The target is a SnoaL-like polyketide cyclase from Actinomycetes: MPTPAEARRLVHHFTEAFNTGNLAHLDECIAEDYVQHNPDVPPGRAGLRGTVTRWRSFVTDLRVHADDVIAGEQRVVARLTVTGRQTGPLLGLPVTGRSFSLGIIDIWRIADGRFAEHWDEMDLLGLHRQLGLLPDRPESAR

The starting design is an 81-residue minibinder: MSEERRKETVEEAIRRLEEKGYEVVDVFMGNDDEAFIMAFKPTEDVKDADDPDVEFVVFKVKINEEGEIEKIEVVDGEEVQ

Predicted complex (target, then binder):
């Protein structure tokens, strides 16, 4: 069972891969055969290496911050905030040059001291709105 | 610039990277004046993109108004000599 300190260490390596581009961080926290449930991320540690590379390439001043880290039985949950300026076709979106702040909930299964399986939910509606790819909020939602 | 000319320019950029020993994994089109090429350099230990130890490089291709390659620069990863 992960302790809170072990959970924070694993999440730290995960976020530092994005923040620094030093993909050796993924060797510390991601299982080689990492099971991925996000259809936009290829499986395995290799698939995540490619994903980190794409995010770093398409987002200038990329920053990933872990706002909350929760350790559970064989599970780690992180509430992340991702910020930067969209300067490439992130998620296949038109290049806007606009800054954004994106909330993500990541859920991992832990095995052998590493993240072995991954699920996420992203505020993609908010991202689209911030990038100017949707109309402003309806008046009733204010 | 025409879509056909832009494609020809991106294909030329790919050829240049392949001549340097890169295997191109993906191409992402940006706005009209740019494209992004994700690649890696095969080695004895890393032979394809699915290898767990693969190190990708992403190149940004800037295309001038004449449809010519203005610049190919690394935007992520380290270019291997």
């Amino acid at each position: 069972m992960p302790t809170p300190a072990e959970a924070r260490r694993l999440v730290h390596h995960f976020t530092e891969a994005f923040n620094t581009g030093n993909l050796a961080h993924l060797d510390e926290c991601i299982a080689e055969d990492y099971v991925q449930h996000n259809p936009d991320v290829p499986p395995g540690r290799a698939g995540l290496r490619g994903t980190v590379t794409r995010w770093r390439s398409f987002v200038t001043d990329l920053r990933v911050h872990a706002d909350d880290v929760i350790a559970g039985e064989q599970r780690v949950v992180a509430r992340l905030t991702v910020t930067g300026r969209q300067t490439g076709p992130l998620l296949g979106l038109p290049v806007t040059g606009r800054s954004f702040s994106l909330g993500i909930i990541d859920i991992w299964r832990i095995a052998d001291g590493r993240f072995a399986e991954h699920w996420d939910e992203m505020d993609l509606l908010g991202l689209h709105r911030q990038l100017g790819l949707l109309p402003d909020r309806p008046e009733s939602a204010r | 610039m025409s879509e056909e000319r832009r494609k020809e320019t991106v294909e030329e950029a790919i050829r240049r990277l392949e001549e340097k020993g890169y295997e191109v994994v993906d191409v992402f089109m940006g706005n009209d004046d740019e494209a992004f090429i994700m690649a890696f350099k095969p080695t004895e230990d890393v032979k394809d993109a699915d290898d767990p130890d693969v190190e990708f490089v992403v190149f940004k291709v800037k295309i001038n108004e004449e449809g010519e390659i203005e610049k190919i620069e690394v935007v992520d990863g380290e270019e291997v000599q």

The site combines a helical stretch of the target, including R49, T53, R54, R56, S57 and F58, with loop residues G88, P89 and V95. The binder covers it mainly with hydrophobic side chains, while its E55 and D76 form salt bridges to target R49 and R56. All structures and effects described here come from computer prediction, not measurement.

## Design 1: position 36

What is the effect on binding of F to I at position 36? Strongly negative, the prediction says. On the binder's second strand, F36 rests against target F58, G88 and P89; with isoleucine, no reliable pose emerges. A smaller, branched side chain probably cannot cover this patch as a flat ring does.

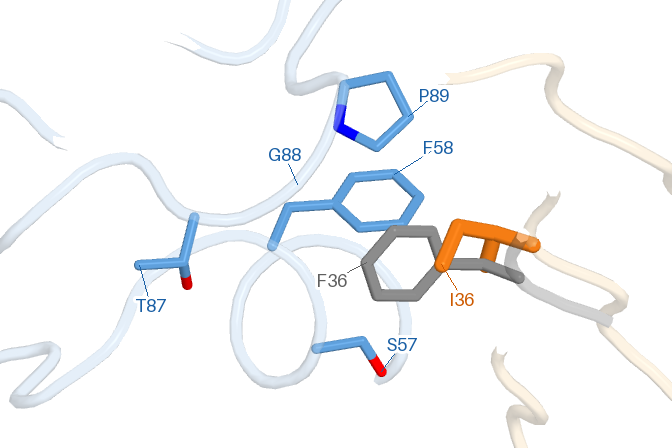
F to I at position 36, with the old side chain in gray, the new in orange, and target S57, F58, T87, G88 and P89 in blue. Dashes in these pictures mark polar contacts in a single prediction; the text follows the consensus of the predictions, so the two can differ.

## Design 2: position 58

How would you characterise the impact of V to W at position 58 on the bound state? It is predicted to be greatly destabilised. The third-strand valine fits against target T53 and S57, whereas tryptophan meets target F58 and P89 in a different pose. The original arrangement seems to lack room for it.

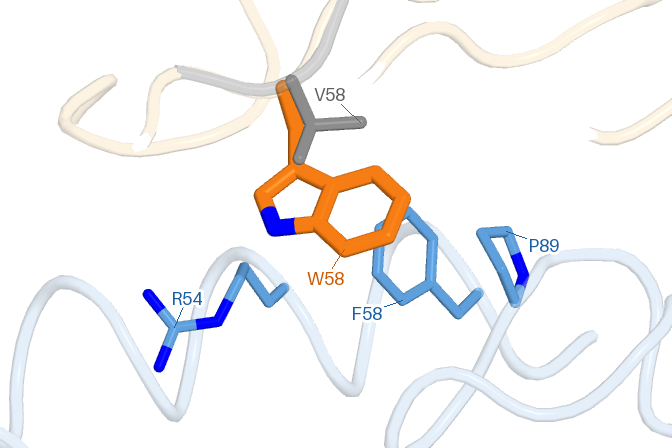
V to W at position 58 near target R54, F58 and P89, with the old binder laid onto the new pose.

## Design 3: positions 50, 53 and 58

With D to Y at position 50, D to V at position 53 and V to R at position 58, does the binder retain less affinity than the parent sequence, the best so far? Yes, it is expected to retain far less. In the parent, loop residues D50 and D53 lie near target A46 and D27, respectively. The variant cannot be placed confidently. Burying a charge at binder position 58 may be responsible, but no replacement is tested alone.

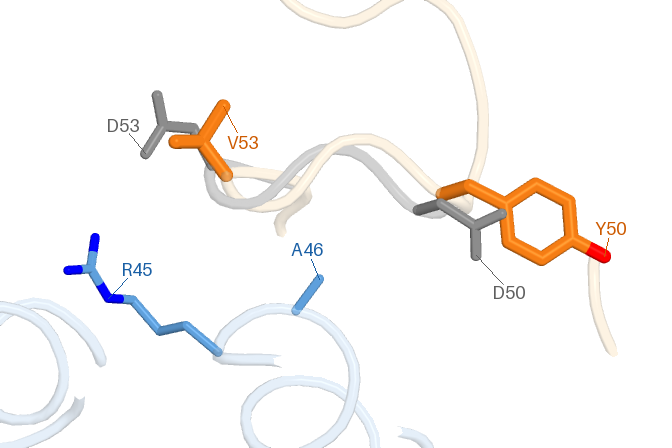
D to Y at position 50 and D to V at position 53, overlaid on the parent pose near target R45 and A46.

## Design 4: positions 51 and 55

True or false: D to E at position 51 with E to D at position 55 strengthens binding? False; predicted binding is essentially unchanged, and the parent stays. Both loop replacements preserve charge. Binder position 51 loses only a glancing contact with target A46, and the shorter D55 still pairs with target R49.

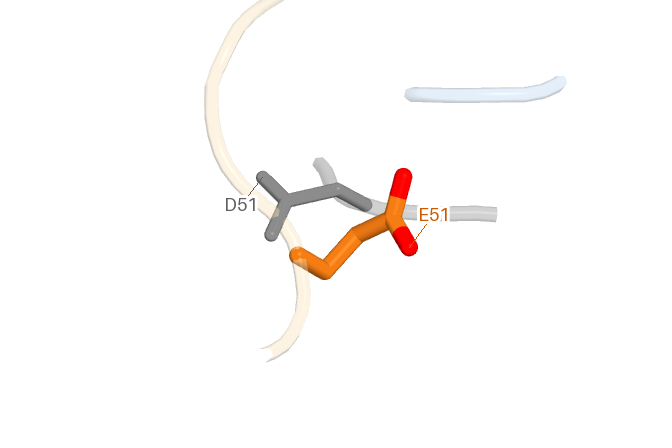
D to E at position 51, with no target residue close enough to draw.

## Design 5: position 30

What does G to K at position 30 do to binding? The computed effect is sharply negative. This first-strand glycine just grazes target V95, and lysine leaves the binder without a dependable pose. A long side chain may crowd the target loop or disturb the binder's own strand.

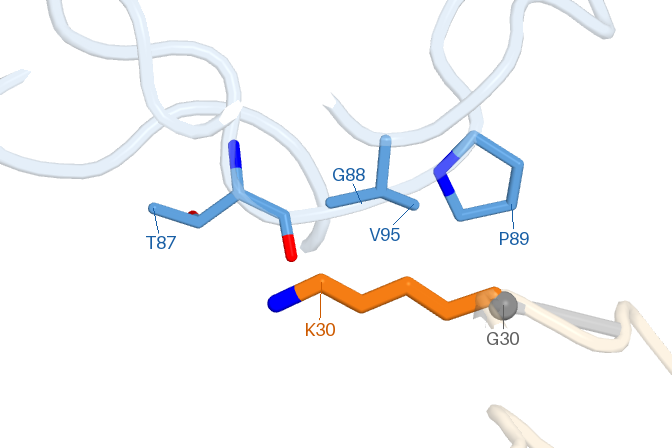
G to K at position 30, overlaid on the parent pose near target T87, G88, P89 and V95.

## Design 6: positions 28 and 38

How does the bound state respond to F to Y at position 28 and M to K at position 38? It is severely destabilised in the model. In the parent, binder F28 lies against target R54 and F58, and binder M38 against target G50 and R54. The variant finds no convincing pose. Both replacements add polar groups that may be costly to bury.

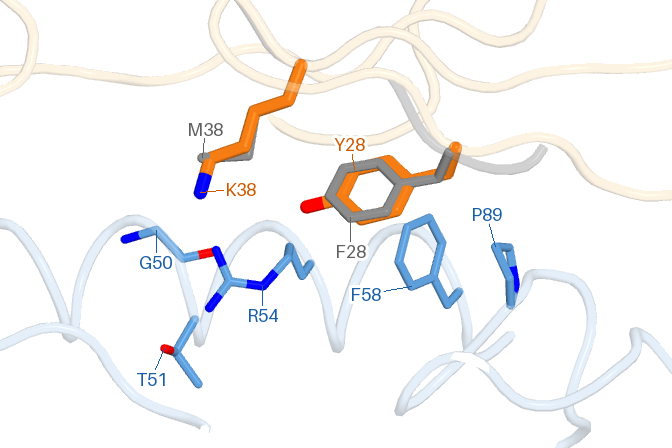
F to Y at position 28 and M to K at position 38, overlaid on the parent pose near target G50, T51, R54, F58 and P89.

## Design 7: position 55

Does E to K at position 55 leave less affinity than the parent sequence has? No, predicted affinity is about the same, and the parent stays. The salt bridge to target R49 disappears, as does the packing of binder D76 against target R56. Since even a charge reversal is tolerated, that loop salt bridge probably contributes little.

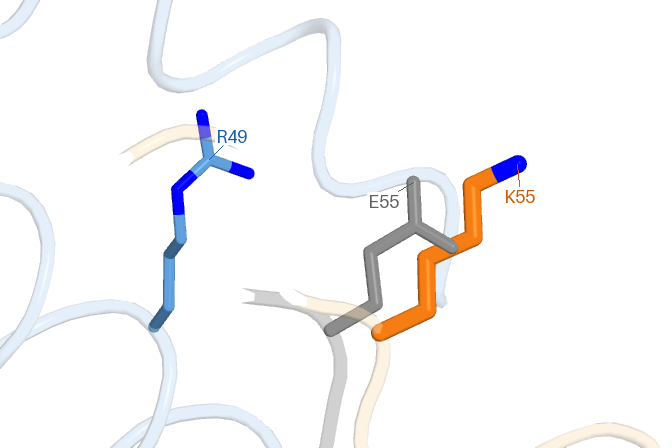
E to K at position 55 beside target R49.

## Design 8: positions 60 and 75

True or false: K to R at position 60 with V to I at position 75 strengthens binding? True, predicted binding improves, and this becomes the parent sequence. Binder position 60 makes no consistent target contact either way. On the fourth strand, I75 meets target S57 as valine did, while binder D76 stops packing against target R56. Isoleucine's extra carbon may fill space better, though the two replacements cannot be separated.

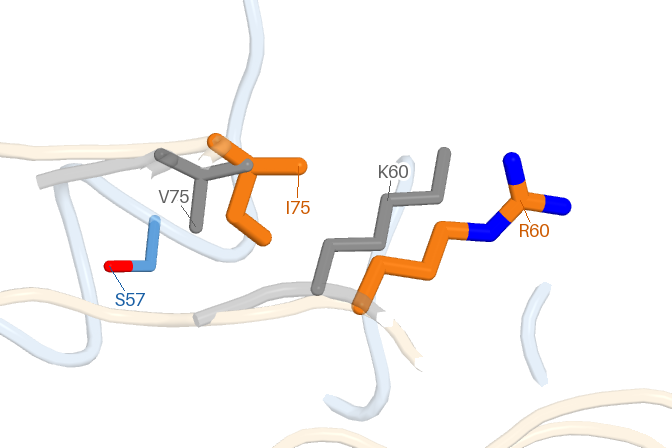
V to I at position 75 and K to R at position 60, with target S57.

## Design 9: position 41

What is the predicted effect of K to Y at position 41 on binding? Neutral. Neither side chain at this loop position engages the target steadily. Elsewhere, binder P52 and F56 gain contacts with target E32 and G50, respectively, without evident benefit. The parent sequence stays.

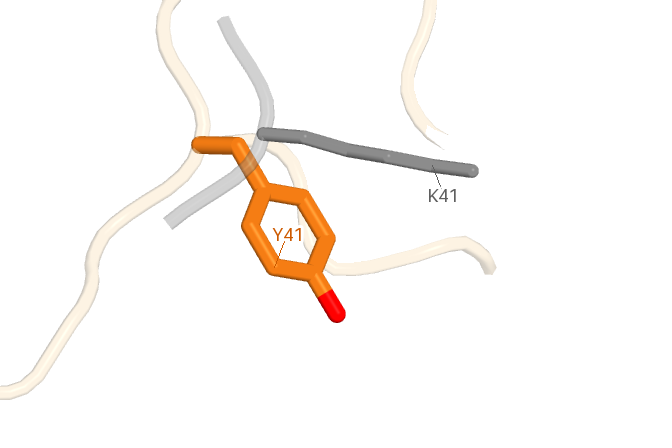
K to Y at position 41, with no target residue close enough to draw.

## Design 10: positions 34 and 56

What happens to the bound state with E to K at position 34 and F to Q at position 56? It is predicted to be much less stable. In the parent, binder E34 skims target V95, and the loop residue F56 covers target R49 and T53. The variant has no reliable placement. Losing the ring is a plausible cause, although the charge reversal may contribute.

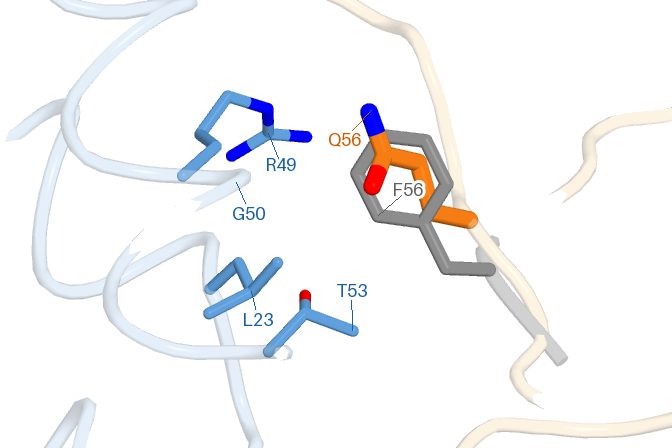
F to Q at position 56 near target L23, R49, G50 and T53.

## Design 11: positions 36, 56 and 75

Does a design with F to Y at position 36, F to L at position 56 and I to Y at position 75 hold less affinity than its parent? Yes, it is predicted to hold less. Binder Y36 keeps target F58 and P89 but loses G88, while binder L56 still meets target R49 and T53. Binder Y75 trades packing against target S57 for a hydrogen bond to the T87 backbone. Other contacts shift too, with binder N31 leaving target V95, and the gains apparently do not repay the lost packing.

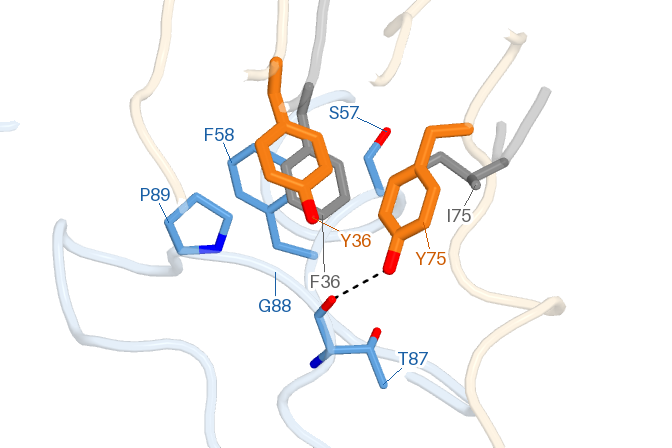
F to Y at position 36 and I to Y at position 75 near target S57, F58, T87, G88 and P89.

## Design 12: position 34

True or false: E to F at position 34 strengthens binding? False; modelled binding gets weaker. The new second-strand ring settles against target V95, which glutamate only brushed, and binder M38 shifts from target T53 to G50 and R54. These contacts do not explain the decline, so added packing alone is an unreliable guide.

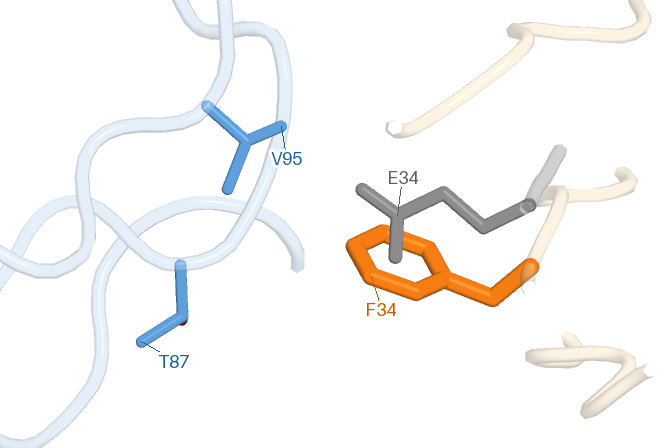
E to F at position 34 near target T87 and V95.

## Design 13: positions 28, 36 and 56

What is the effect of F to Q at position 28, F to I at position 36 and F to H at position 56? Strongly negative for predicted binding. The three phenylalanines together cover target R49, T53, R54, F58, G88 and P89, and no trustworthy pose remains without them. Isoleucine at position 36 is already very damaging alone, so this says little about the other two.

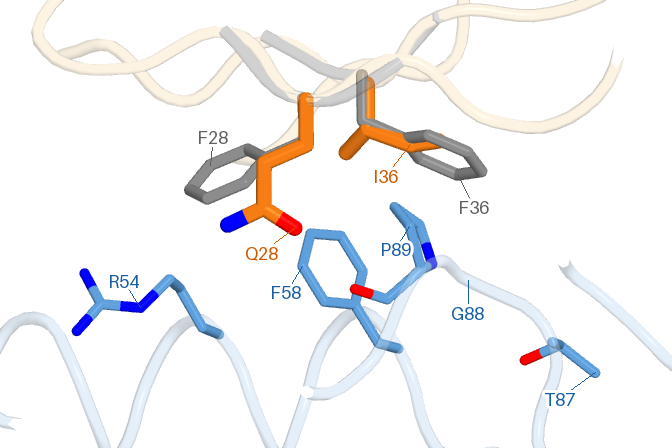
F to I at position 36 and F to Q at position 28, overlaid on the parent pose near target R54, F58, T87, G88 and P89.

## Design 14: positions 28, 50 and 56

How does the bound state fare with F to Y at position 28, D to W at position 50 and F to Y at position 56? The prediction has it greatly destabilised. Both tyrosines keep the old contacts, and binder Y28 adds a hydrogen bond to target R54. Binder W50 only grazes target A46 and G47, where aspartate packed against A46. These modest shifts hardly explain so large a loss, though burying hydroxyl groups could be costly.

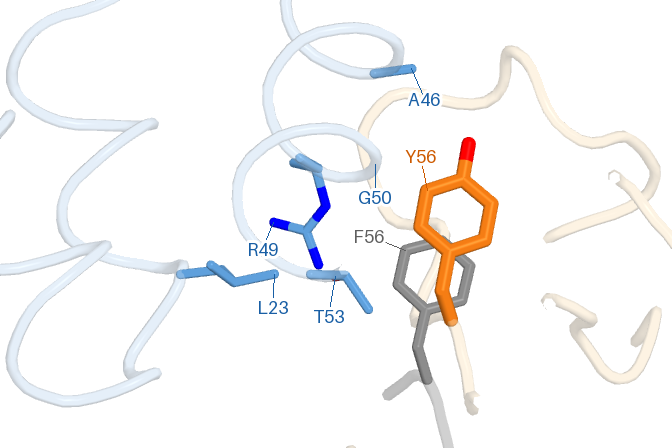
F to Y at position 56 near target L23, A46, R49, G50 and T53.

## Design 15: positions 28 and 56

With F to I at position 28 and F to Y at position 56, is less affinity retained? Yes, computed affinity falls. Binder I28 keeps target F58 but exchanges R54 for P89, and binder F36 loses target G88. Binder Y56 reaches target L23, and binder D26 forms a salt bridge with target R54. These additions seem not to offset the disturbed aromatic packing.

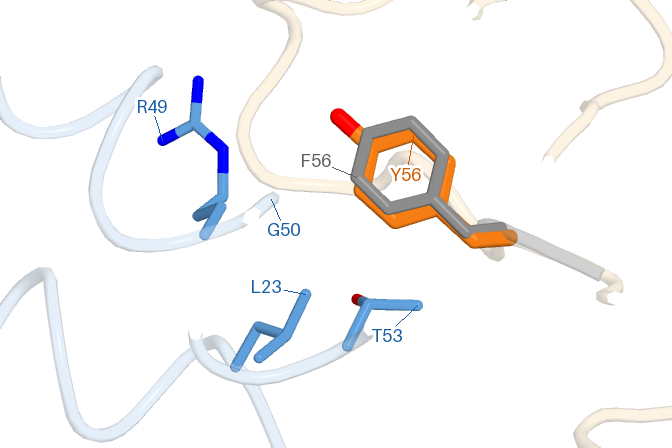
F to Y at position 56 near target L23, R49, G50 and T53.

## Design 16: positions 23, 41 and 52

True or false: E to K at position 23, K to Y at position 41 and P to E at position 52 together strengthen binding? True, predicted binding improves, and all three enter the parent sequence. Binder positions 23 and 41 have no lasting target contact. In the loop, proline hardly reached target R49, whereas E52 makes a backbone hydrogen bond to it and a salt bridge to target R45, despite nearing the target's acidic D27 and E32. This suggests a role for position 52, but only the replacement at 41 is tested alone, with a neutral result.

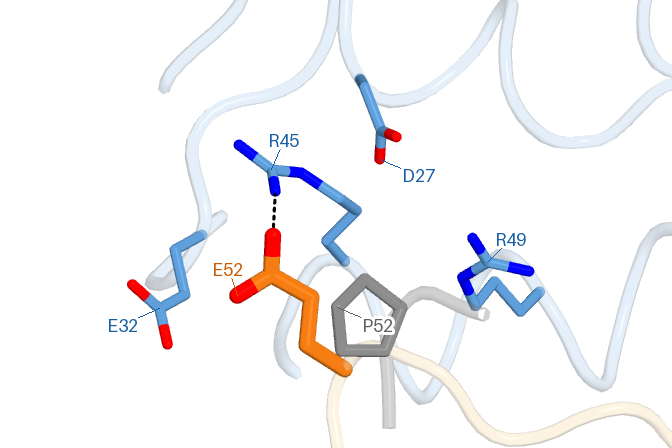
P to E at position 52 near target D27, E32, R45 and R49.

## Design 17: position 76

What is the expected effect of D to L at position 76 on binding? Positive, and the replacement is carried forward. The fourth-strand aspartate lay against target S57, whereas leucine rests on target T53 and R56. Threonine's methyl group and arginine's carbon chain offer nonpolar surface, which probably suits leucine better.

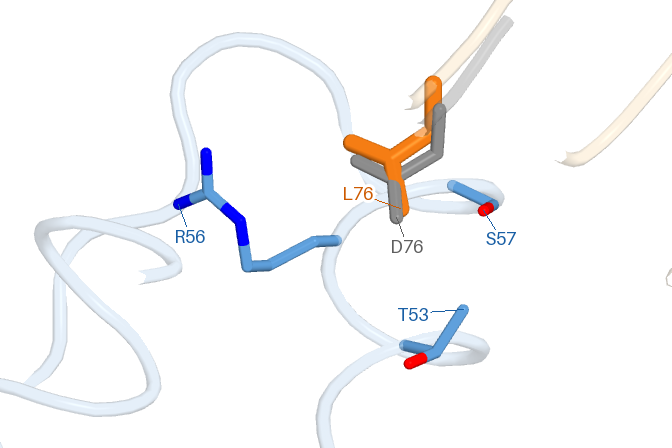
D to L at position 76 near target T53, R56 and S57.

## Design 18: positions 31 and 75

How would you characterise the bound state after N to M at position 31 and I to L at position 75? It is heavily destabilised in the prediction. Binder M31 still touches target V95 but cannot donate asparagine's hydrogen bond to its backbone. Binder L75 stays against target S57. The missing bond is a likely cause, though leucine's different branching may also matter.

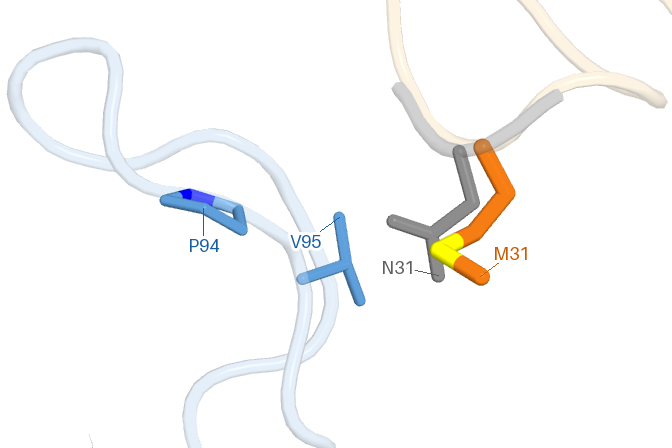
N to M at position 31 near target P94 and V95.

## What the predictions favor

The best overall is design 17, predicted to bind far better than the start: MSEERRKETVEEAIRRLEEKGYKVVDVFMGNDDEAFIMAFYPTEDVKDADDEDVEFVVFRVKINEEGEIEKIEVILGEEVQ

It carries E to K at position 23, K to Y at position 41, P to E at position 52, K to R at position 60, V to I at position 75 and D to L at position 76.

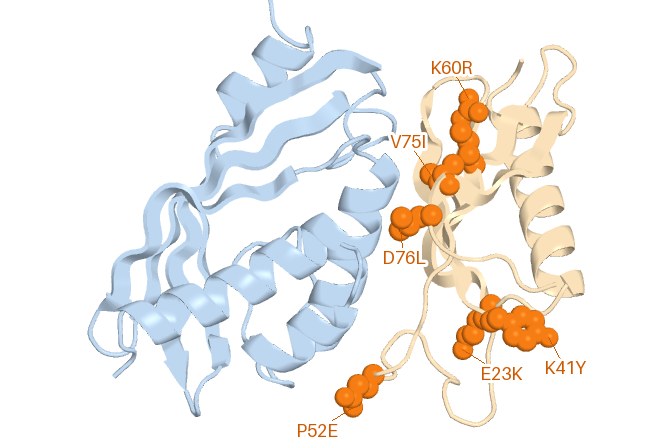
The final complex, with the target pale blue, the binder pale orange and side chains that differ from the start as orange spheres.

The predictions favor three binder phenylalanines: F36 against target F58, G88 and P89, F28 against target R54 and F58, and F56 against target R49 and T53. The evidence is most direct for F36, since the others change only in combinations. Along target T53, R56 and S57, they favor aliphatic side chains, namely the binder's compact V58, I75 and L76.

At the edges, the favored design has binder N31 hydrogen-bonded to the backbone of target V95, and binder E52 against target R49, although its salt bridge to target R45 is absent from the final model. Binder position 55 tolerates either charge. The predictions argue against tryptophan at binder position 58, lysine in place of G30 and phenylalanine at 34, and, more tentatively, against adding polar groups to the binder's hydrophobic face.